User: The target is a SpoVG family protein from unclassified Candidatus Peregrinibacteria: MTDFQISDVRIIPVHPNGGLVAFASCIINRKLYLSSIAIHKKLDGSGLRLTYPTKKGSGKDFTIFHPLEPSLSKTMEEAVFAEYQRLYD

The starting nanobody, numbered sequentially along its chain, is: QVQLVESGGGLVQAGGSLRLSCAASGFTVSGQSAYWYRQAPGKEREWVAAIKGRSGRTRYADSVKGRFTISRDNAKNTVYLQMNSLKPEDTAVYYCNVLVTEGRGTVNSYWGQGTQVTVSA

This is the structural model for those sequences.
């Protein structure tokens, strides 16, 4: 049973700044395009992590989108990190 | 054609052990990241354990560290979760999840049907 497919991952590297190394875009289930996903190297060298884009509202930051289920979060991480590492590791 | 089938769940007393199996067909588990999740009644599905890609590095949720072990038997094309020192809090349906890379930039997430684990006091 297929739950999620992440495809068409694109990586746009940036000059490293405070752990930020790149932005990613991808397509979920061939139907939803997501972009501006930030890729960070963890400061302790233990790997990579993702953050999702935010918008400032009435004095607080709100995500524009983020995965609700841990399984989607892991699937996105697997796809994005594998592509980043293939290109830049 | 891709299928994951969990087995090995059941009723066990606190302190006991169970070994869950997740047999894969339609692809090989070698080199793929695999995960176990669980969902208790009225709660959200939570991550339990991971075995990552070709490295085979394992990670665990804090609530199960030292008690549960994820492993992969490539010859049998099966992922396992060895659960020791079980507690009533471990009662849940356990799901196997495998992330299959099917080309550069493409990953599919596959799930089994789940297997019930019930731990009595």
């Amino acid at each position: 049973m297929t739950d999620f497919q992440i495809s068409d991952v694109r990586i746009i590297p940036v000059h490293p700044n405070g752990g930020l190394v790149a932005f990613a875009s991808c397509i979920i289930n061939r139907k939803l395009y997501l972009s501006s996903i930030a890729i960070h190297k963890k400061l302790d060298g233990s790997g990579l992590r993702l953050t999702y884009p935010t918008k400032k509202g009435s004095g607080k930051d709100f995500t524009i989108f983020h995965p609700l289920e841990p399984s989607l979060s892991k699937t996105m991480e697997e796809a994005v990190f594998a592509e980043y590492q293939r290109l830049y590791d | 054609q891709v299928q994951l089938v969990e087995s090995g769940g059941g009723l066990v007393q606190a302190g006991g052990s169970l070994r869950l199996s997740c047999a894969a067909s339609g692809f090989t588990v070698s080199g793929q990241s695999a995960y176990w999740y669980r969902q208790a009644p009225g709660k959200e599905r939570e991550w339990v354990a991971a075995i990552k890609g070709r490295s085979g590095r394992t990670r665990y949720a804090d609530s199960v560290k030292g008690r549960f072990t994820i492993s992969r038997d490539n010859a049998k094309n099966t992922v396992y979760l060895q659960m020791n020192s079980l507690k009533p809090e471990d009662t849940a349906v356990y799901y196997c999840n495998v992330l299959v890379t099917e080309g550069r930039g493409t990953v599919n997430s596959y799930w089994g049907q789940g297997t019930q684990v019930t731990v009595s006091a």

Model: All structures and binding effects here are computed estimates that only experiments could confirm.

User: What happens with leucine in place of Gly105 and isoleucine in place of Tyr110, both in the nanobody's CDR3?

Model: Predicted affinity is far lower, so the starting design remains the parent. There, Gly105 forms a backbone hydrogen bond with target Asp8, and Tyr110 rests against target Thr2. The variant has no reliable pose. Glycine may allow a backbone shape that leucine resists, but either substitution could be responsible.

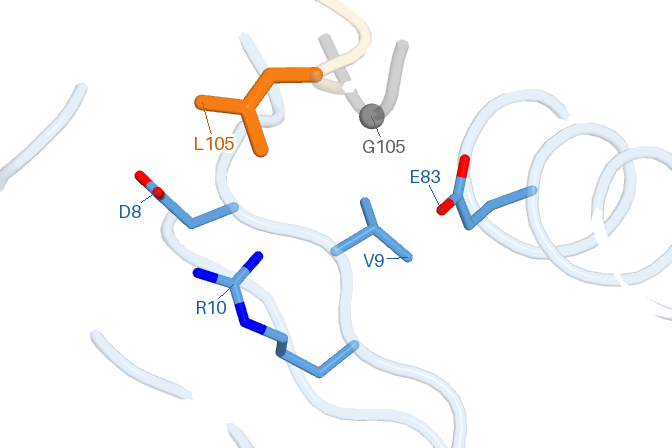
Leucine in place of Gly105 near target Asp8, Val9, Arg10 and Glu83, with the old side chain gray, the new one orange and target residues blue. These views use one predicted model apiece and draw its polar contacts as dashes; the text goes by what most predictions agree on, which may be fewer bonds.

User: What about proline in place of Arg104, also in CDR3?

Model: It is predicted to be neutral and is not carried forward. Arg104 lies against target Arg86, close to a like charge, whereas proline only grazes target Glu83 and Arg86. Another like-charge pairing, nanobody Arg59 with target Lys42, also disappears. Reduced repulsion may offset the lost packing.

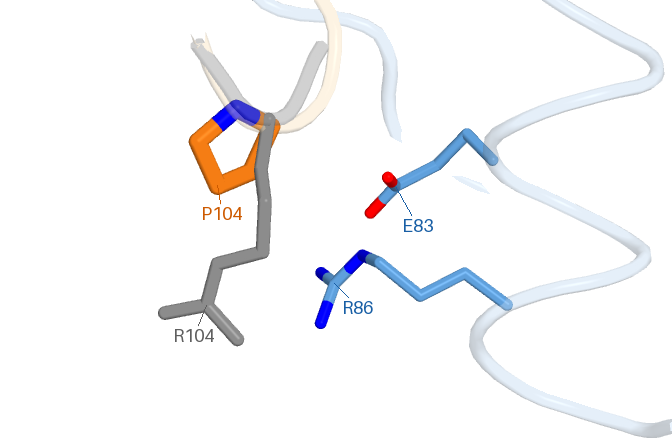
Proline in place of Arg104, with target Glu83 and Arg86.

User: And methionine in place of Leu99 in CDR3, with lysine in place of Gly105?

Model: The pair comes out far behind in the prediction, and the parent stays. Leu99 normally sits against Thr75 and Glu78 on the target's helix, while Gly105 bonds to the backbone of target Asp8. With two flexible side chains introduced, the complex cannot be placed confidently, and their effects cannot be separated.

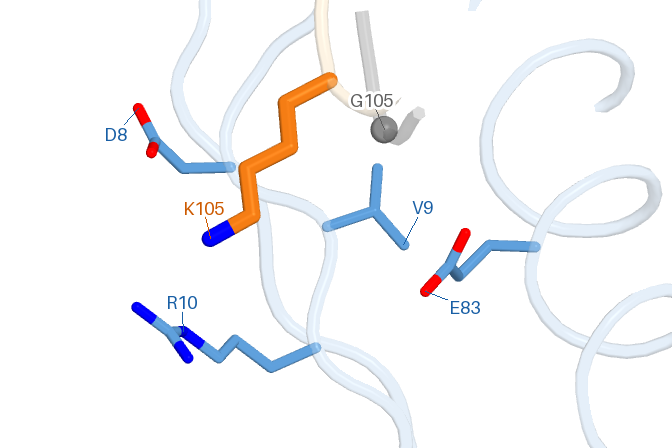
Lysine in place of Gly105, laid onto the parent's pose, with target Asp8, Val9, Arg10 and Glu83.

User: How does arginine in place of Leu99 fare with asparagine in place of Val107?

Model: Together they are predicted to be severely damaging, so neither is kept. In the parent, CDR3's Val107 pairs its backbone with target Ile6 and touches target Glu78 and Ala79, next to Leu99's patch. No dependable pose remains. Making both side chains polar plausibly removes greasy packing against the helix.

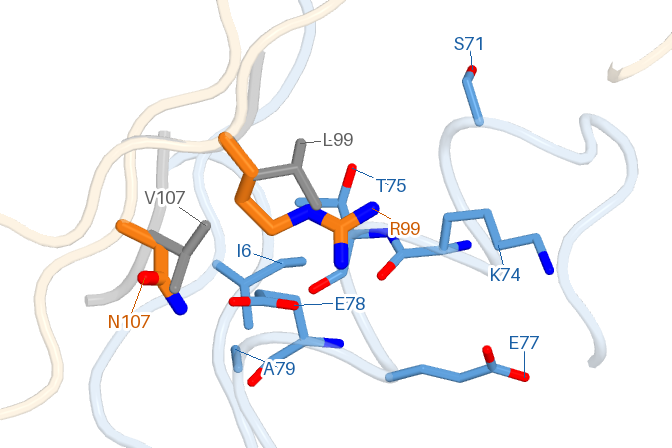
Arginine in place of Leu99 and asparagine in place of Val107, laid onto the parent's pose, with target Ile6, Thr75, Glu78 and Ala79.

User: What does tyrosine in place of Val107 do, together with isoleucine in place of Asn108?

Model: Predicted affinity is much higher, and this becomes the parent. Tyr107 keeps the backbone bond to target Ile6. It gives up valine's contact with Glu78 but spans the target's Val9, Ala79, Ala82 and Glu83, hydrogen bonding to both the side chain and backbone of Glu83. A ring tipped with a hydroxyl seems well suited to this nonpolar patch with a polar edge. Ile108 lies against target Gln5 without asparagine's hydrogen bond.

The pose also shifts. Nanobody Tyr35 moves from target Lys74 to Glu78, Tyr37 moves from target Ser71 to Lys74, and Ser33 loses its bond to Glu78. The gain belongs to the pair for now.

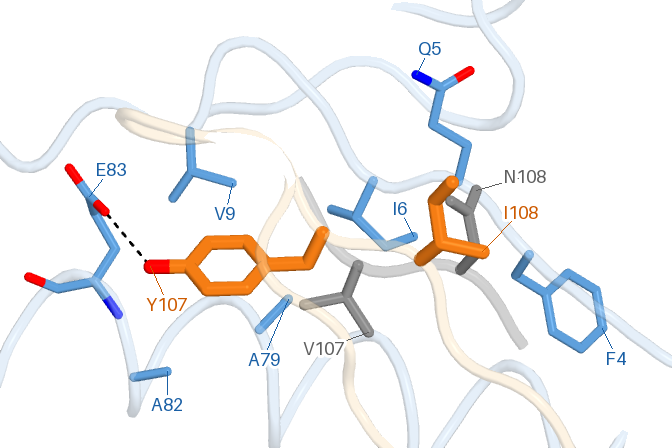
Tyrosine in place of Val107 and isoleucine in place of Asn108, with target Gln5, Ile6, Val9, Ala79, Ala82 and Glu83.

User: What about phenylalanine in place of Leu99, on its own?

Model: That is predicted to be strongly deleterious, and leucine stays. Leu99 touches target Glu78 in this parent, while the phenylalanine variant lacks a trustworthy pose. Both residues are hydrophobic, which suggests that size and shape matter against this part of the helix.

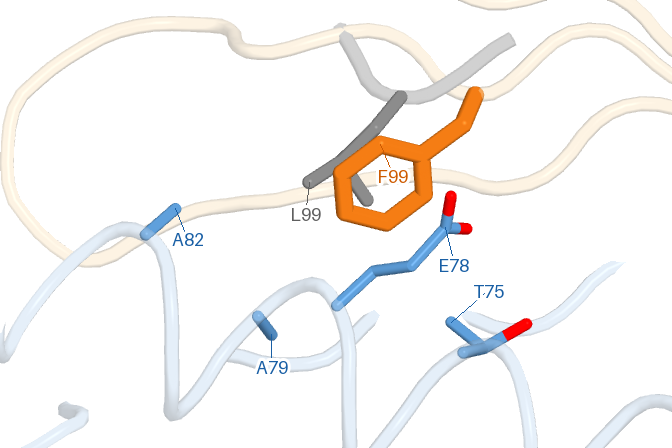
Phenylalanine in place of Leu99, with target Thr75, Glu78, Ala79 and Ala82.

User: And asparagine in place of Tyr35 in CDR1, with histidine in place of Gly105?

Model: This step falls far behind in the prediction and is dropped. The parent's Tyr35 leans on target Glu78, and Gly105 now bonds to the backbones of both target Asp8 and Val9. The variant's placement is uncertain. Losing the ring could hurt, as could crowding the glycine's position.

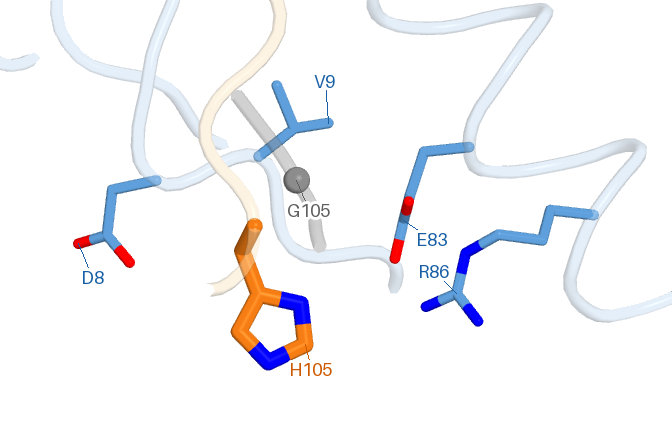
Histidine in place of Gly105, with target Asp8, Val9, Glu83 and Arg86.

User: How does asparagine in place of Thr106 in CDR3 fare?

Model: It is predicted to be beneficial and joins the parent. Like threonine, asparagine rests on target Ser7, but it adds a hydrogen bond to the backbone of target Asp8. Its amide probably reaches a partner that the shorter hydroxyl cannot. Nanobody Arg104 also regains contact with target Arg86.

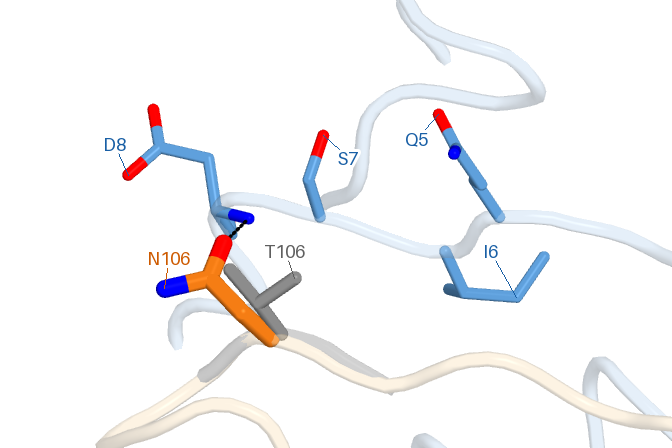
Asparagine in place of Thr106, with target Gln5, Ile6, Ser7 and Asp8.

User: What about lysine in place of Arg104 and tyrosine in place of Ser109, both in CDR3?

Model: Predicted affinity is far lower, leaving the parent unchanged. Arg104 lies against target Arg86, while Ser109 pairs its backbone with target Phe4 and both touches and hydrogen bonds to target Thr75. No convincing pose emerges. Tyrosine may be too bulky between the target's strand and helix, though it is not tested alone.

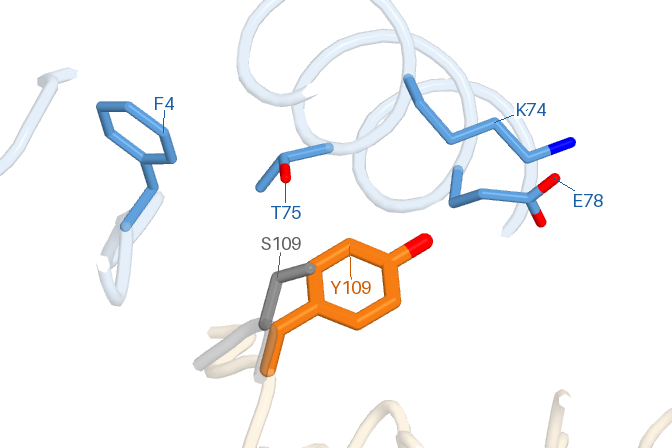
Tyrosine in place of Ser109, with target Phe4, Lys74, Thr75 and Glu78.

User: What happens with valine in place of Tyr107, restoring the original residue?

Model: The reversion is predicted to be very damaging, so tyrosine stays. Valine is too short to match the ring's reach to target Val9, Ala82 and Glu83, and it has no hydroxyl to bond with. The model no longer settles on a pose. This isolates Tyr107 as important in the present parent.

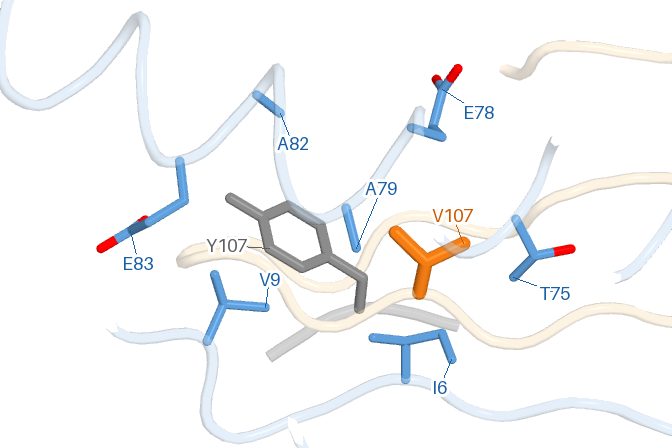
Valine in place of Tyr107, with target Ile6, Val9, Ala79, Ala82 and Glu83.

User: And lysine in place of Arg104 with valine in place of Ser109?

Model: This pair comes out ahead in the prediction and becomes the parent. Lys104 still touches target Arg86, and although it remains positive, the close approach of like charges is gone. Val109 keeps the backbone bond to target Phe4 and the packing on Thr75, giving up serine's hydrogen bond to that threonine. Nanobody Asn97 gains a bond to target Glu78.

Valine favors extended strands and may fill the space well, but the credit is shared. Since lysine appears in both pairs, the earlier loss points toward tyrosine at 109.

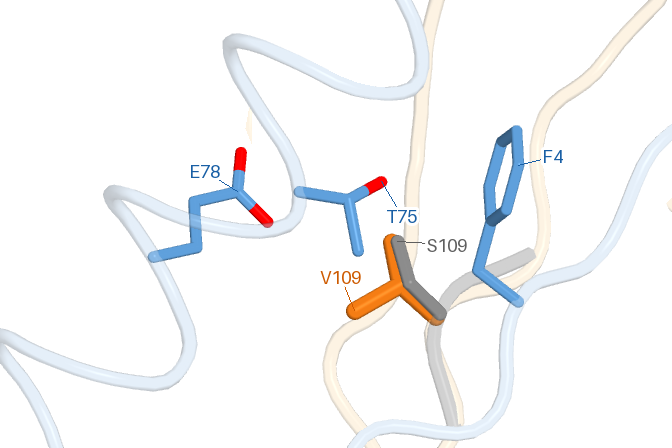
Valine in place of Ser109, with target Phe4, Thr75 and Glu78.

User: What about tyrosine in place of Thr101 in CDR3, with serine in place of Val109?

Model: Predicted affinity is much lower, and neither is kept. Thr101 has no steady target contact, whereas Tyr101 touches and hydrogen bonds to target Arg86. Ser109 recovers its bond to target Thr75, and nanobody Tyr35 gains one to target Glu78. However, framework Tyr37 loses its packing and bond with Glu78, and framework Arg45 leaves target Pro70. Those losses may outweigh the new bonds, though the contacts do not clearly explain so large a drop.

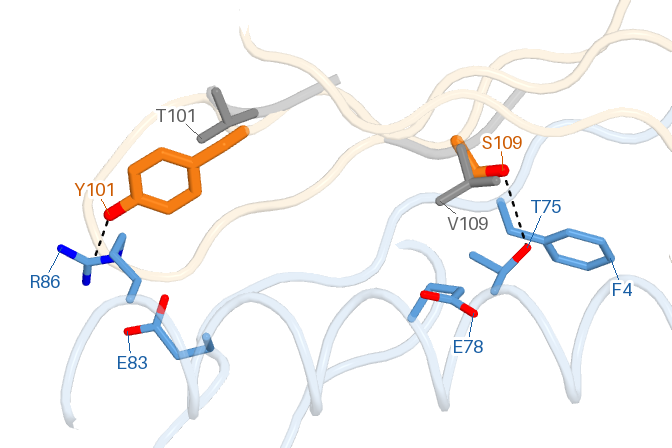
Tyrosine in place of Thr101 and serine in place of Val109, with target Phe4, Thr75, Glu78 and Arg86.

User: How does arginine in place of Tyr35 fare with threonine in place of Asn97 in CDR3?

Model: The combination is predicted to be deleterious, so the parent stands. Arg35 keeps tyrosine's contact with target Glu78 and adds a salt bridge, while Thr97 preserves asparagine's hydrogen bond to the same glutamate. Yet framework Trp111 loses its packing on target Phe4 and its bond to the backbone of target Ser71. The salt bridge may not repay that looser seating.

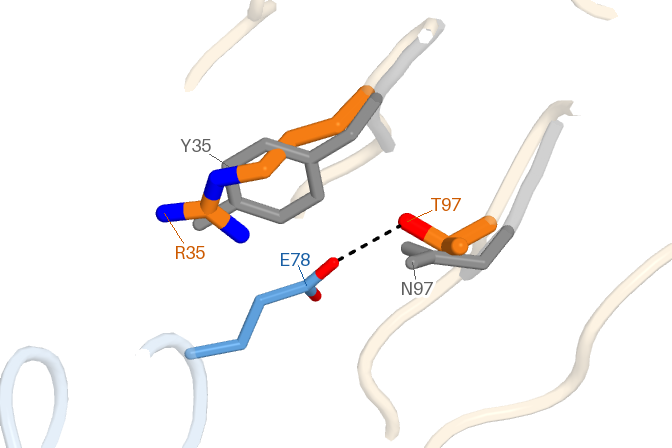
Arginine in place of Tyr35 and threonine in place of Asn97, with target Glu78.

User: And asparagine in place of Ile108 with threonine in place of Val109?

Model: They come out far behind in the prediction and are discarded. The parent's Ile108 covers target Gln5, and Val109 sits against target Thr75. The variant has no credible pose. Threonine keeps valine's shape, so added polarity at either position, or lost branching at 108, might be the cost.

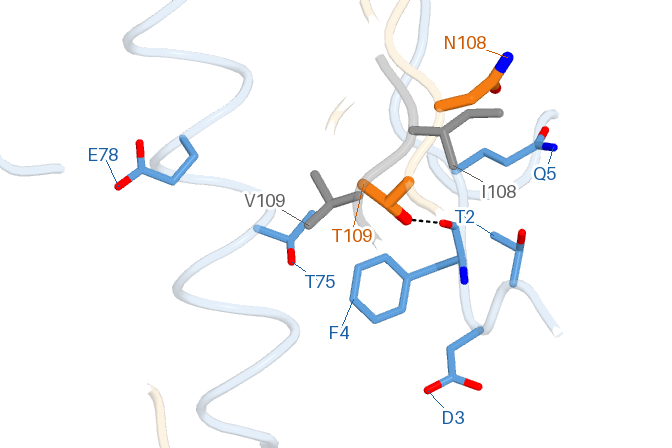
Asparagine in place of Ile108 and threonine in place of Val109, with target Phe4, Gln5, Thr75 and Glu78.

User: What about arginine in place of Lys104 and serine in place of Ile108?

Model: This step is predicted to be highly damaging and is not retained. The variant cannot be positioned reliably. Arginine could restore the repulsion with target Arg86 that lysine eases, and serine offers little surface to target Gln5. Earlier parents accommodate Arg104, which makes serine the likelier cause, without proving it.

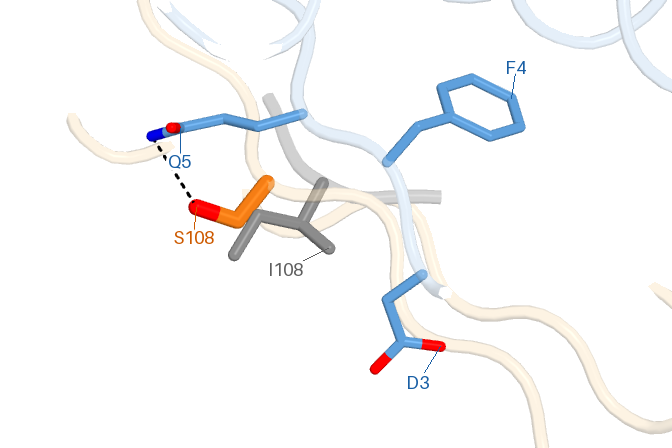
Serine in place of Ile108, with target Asp3, Phe4 and Gln5.

User: What happens with valine in place of Tyr107 and asparagine in place of Ile108?

Model: Predicted affinity is far lower, with no dependable pose, so the parent stays. This removes the ring that bonds to target Glu83 and the isoleucine lying on target Gln5. Valine at 107 is already very costly alone in an earlier parent, so little can be concluded about 108.

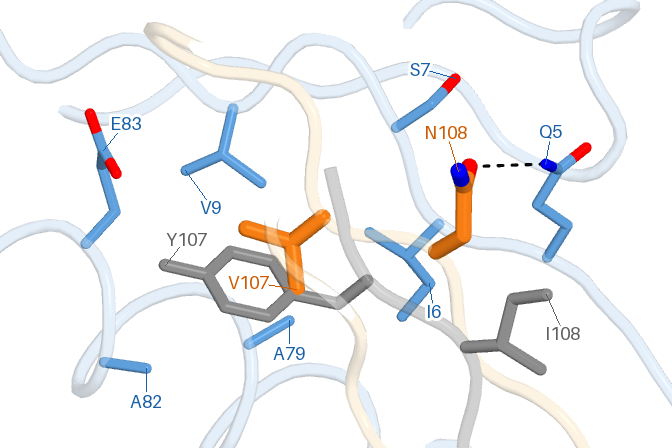
Valine in place of Tyr107 and asparagine in place of Ile108, with target Gln5, Ile6, Val9, Ala82 and Glu83.

User: And histidine in place of Tyr35 with arginine in place of Val109?

Model: The pair is predicted to be strongly deleterious, and both are left out. Tyr35 and Val109 rest on target Glu78 and Thr75 respectively, and the variant's pose is unresolved. A long, charged arginine may fit poorly in valine's space, though the smaller ring at 35 could also contribute.

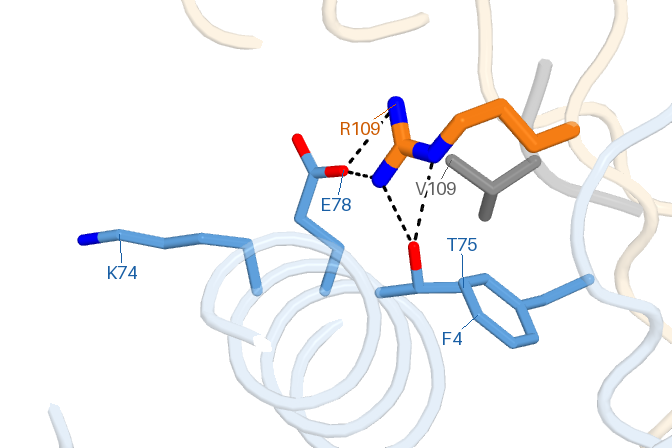
Arginine in place of Val109, with target Phe4, Lys74, Thr75 and Glu78.

User: Which design is best overall, and what does this target want from a binder?

Model: The best carries Lys104, Asn106, Tyr107, Ile108 and Val109. It comes out far ahead of the start in the prediction, with a confidently modelled interface.

Its sequence is: QVQLVESGGGLVQAGGSLRLSCAASGFTVSGQSAYWYRQAPGKEREWVAAIKGRSGRTRYADSVKGRFTISRDNAKNTVYLQMNSLKPEDTAVYYCNVLVTEGKGNYIVYWGQGTQVTVSA

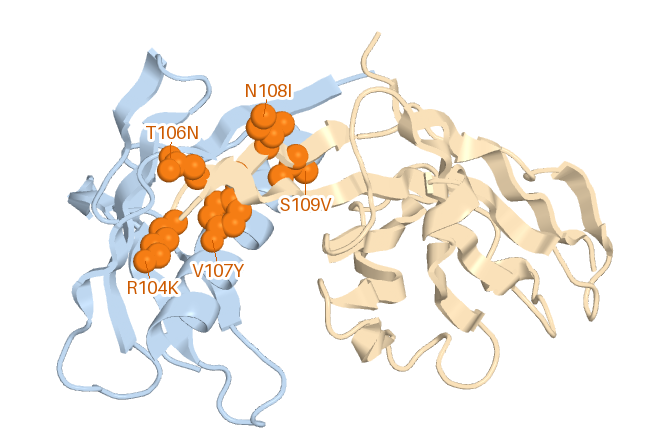
The whole final complex, with the target pale blue, the nanobody pale orange and side chains that differ from the start as orange spheres.

The predictions favor a CDR3 that runs along the target's first strand, with Gly105, Tyr107, Val109 and framework Trp111 making backbone bonds from target Val9 back to Thr2. The best-supported side chains are tyrosine at 107, bridging target Val9 and the helix at Glu83; asparagine at 106, bonding to target Asp8's backbone; and leucine at 99, against target Glu78 and Ala79. Branched hydrophobic residues at 108 and 109, lysine at 104 and glycine at 105 are also favored, though that evidence comes from paired substitutions. Nanobody Tyr35, Tyr37 and Asn97 gather around target Glu78.

The predictions argue against valine at 107 and phenylalanine at 99 and, less certainly, against bulk at 105 or 109, polar residues at 108 and replacing Tyr35. They also disfavor adding a hydrogen bond or salt bridge when framework contacts from Tyr37, Arg45 or Trp111 are lost along the way.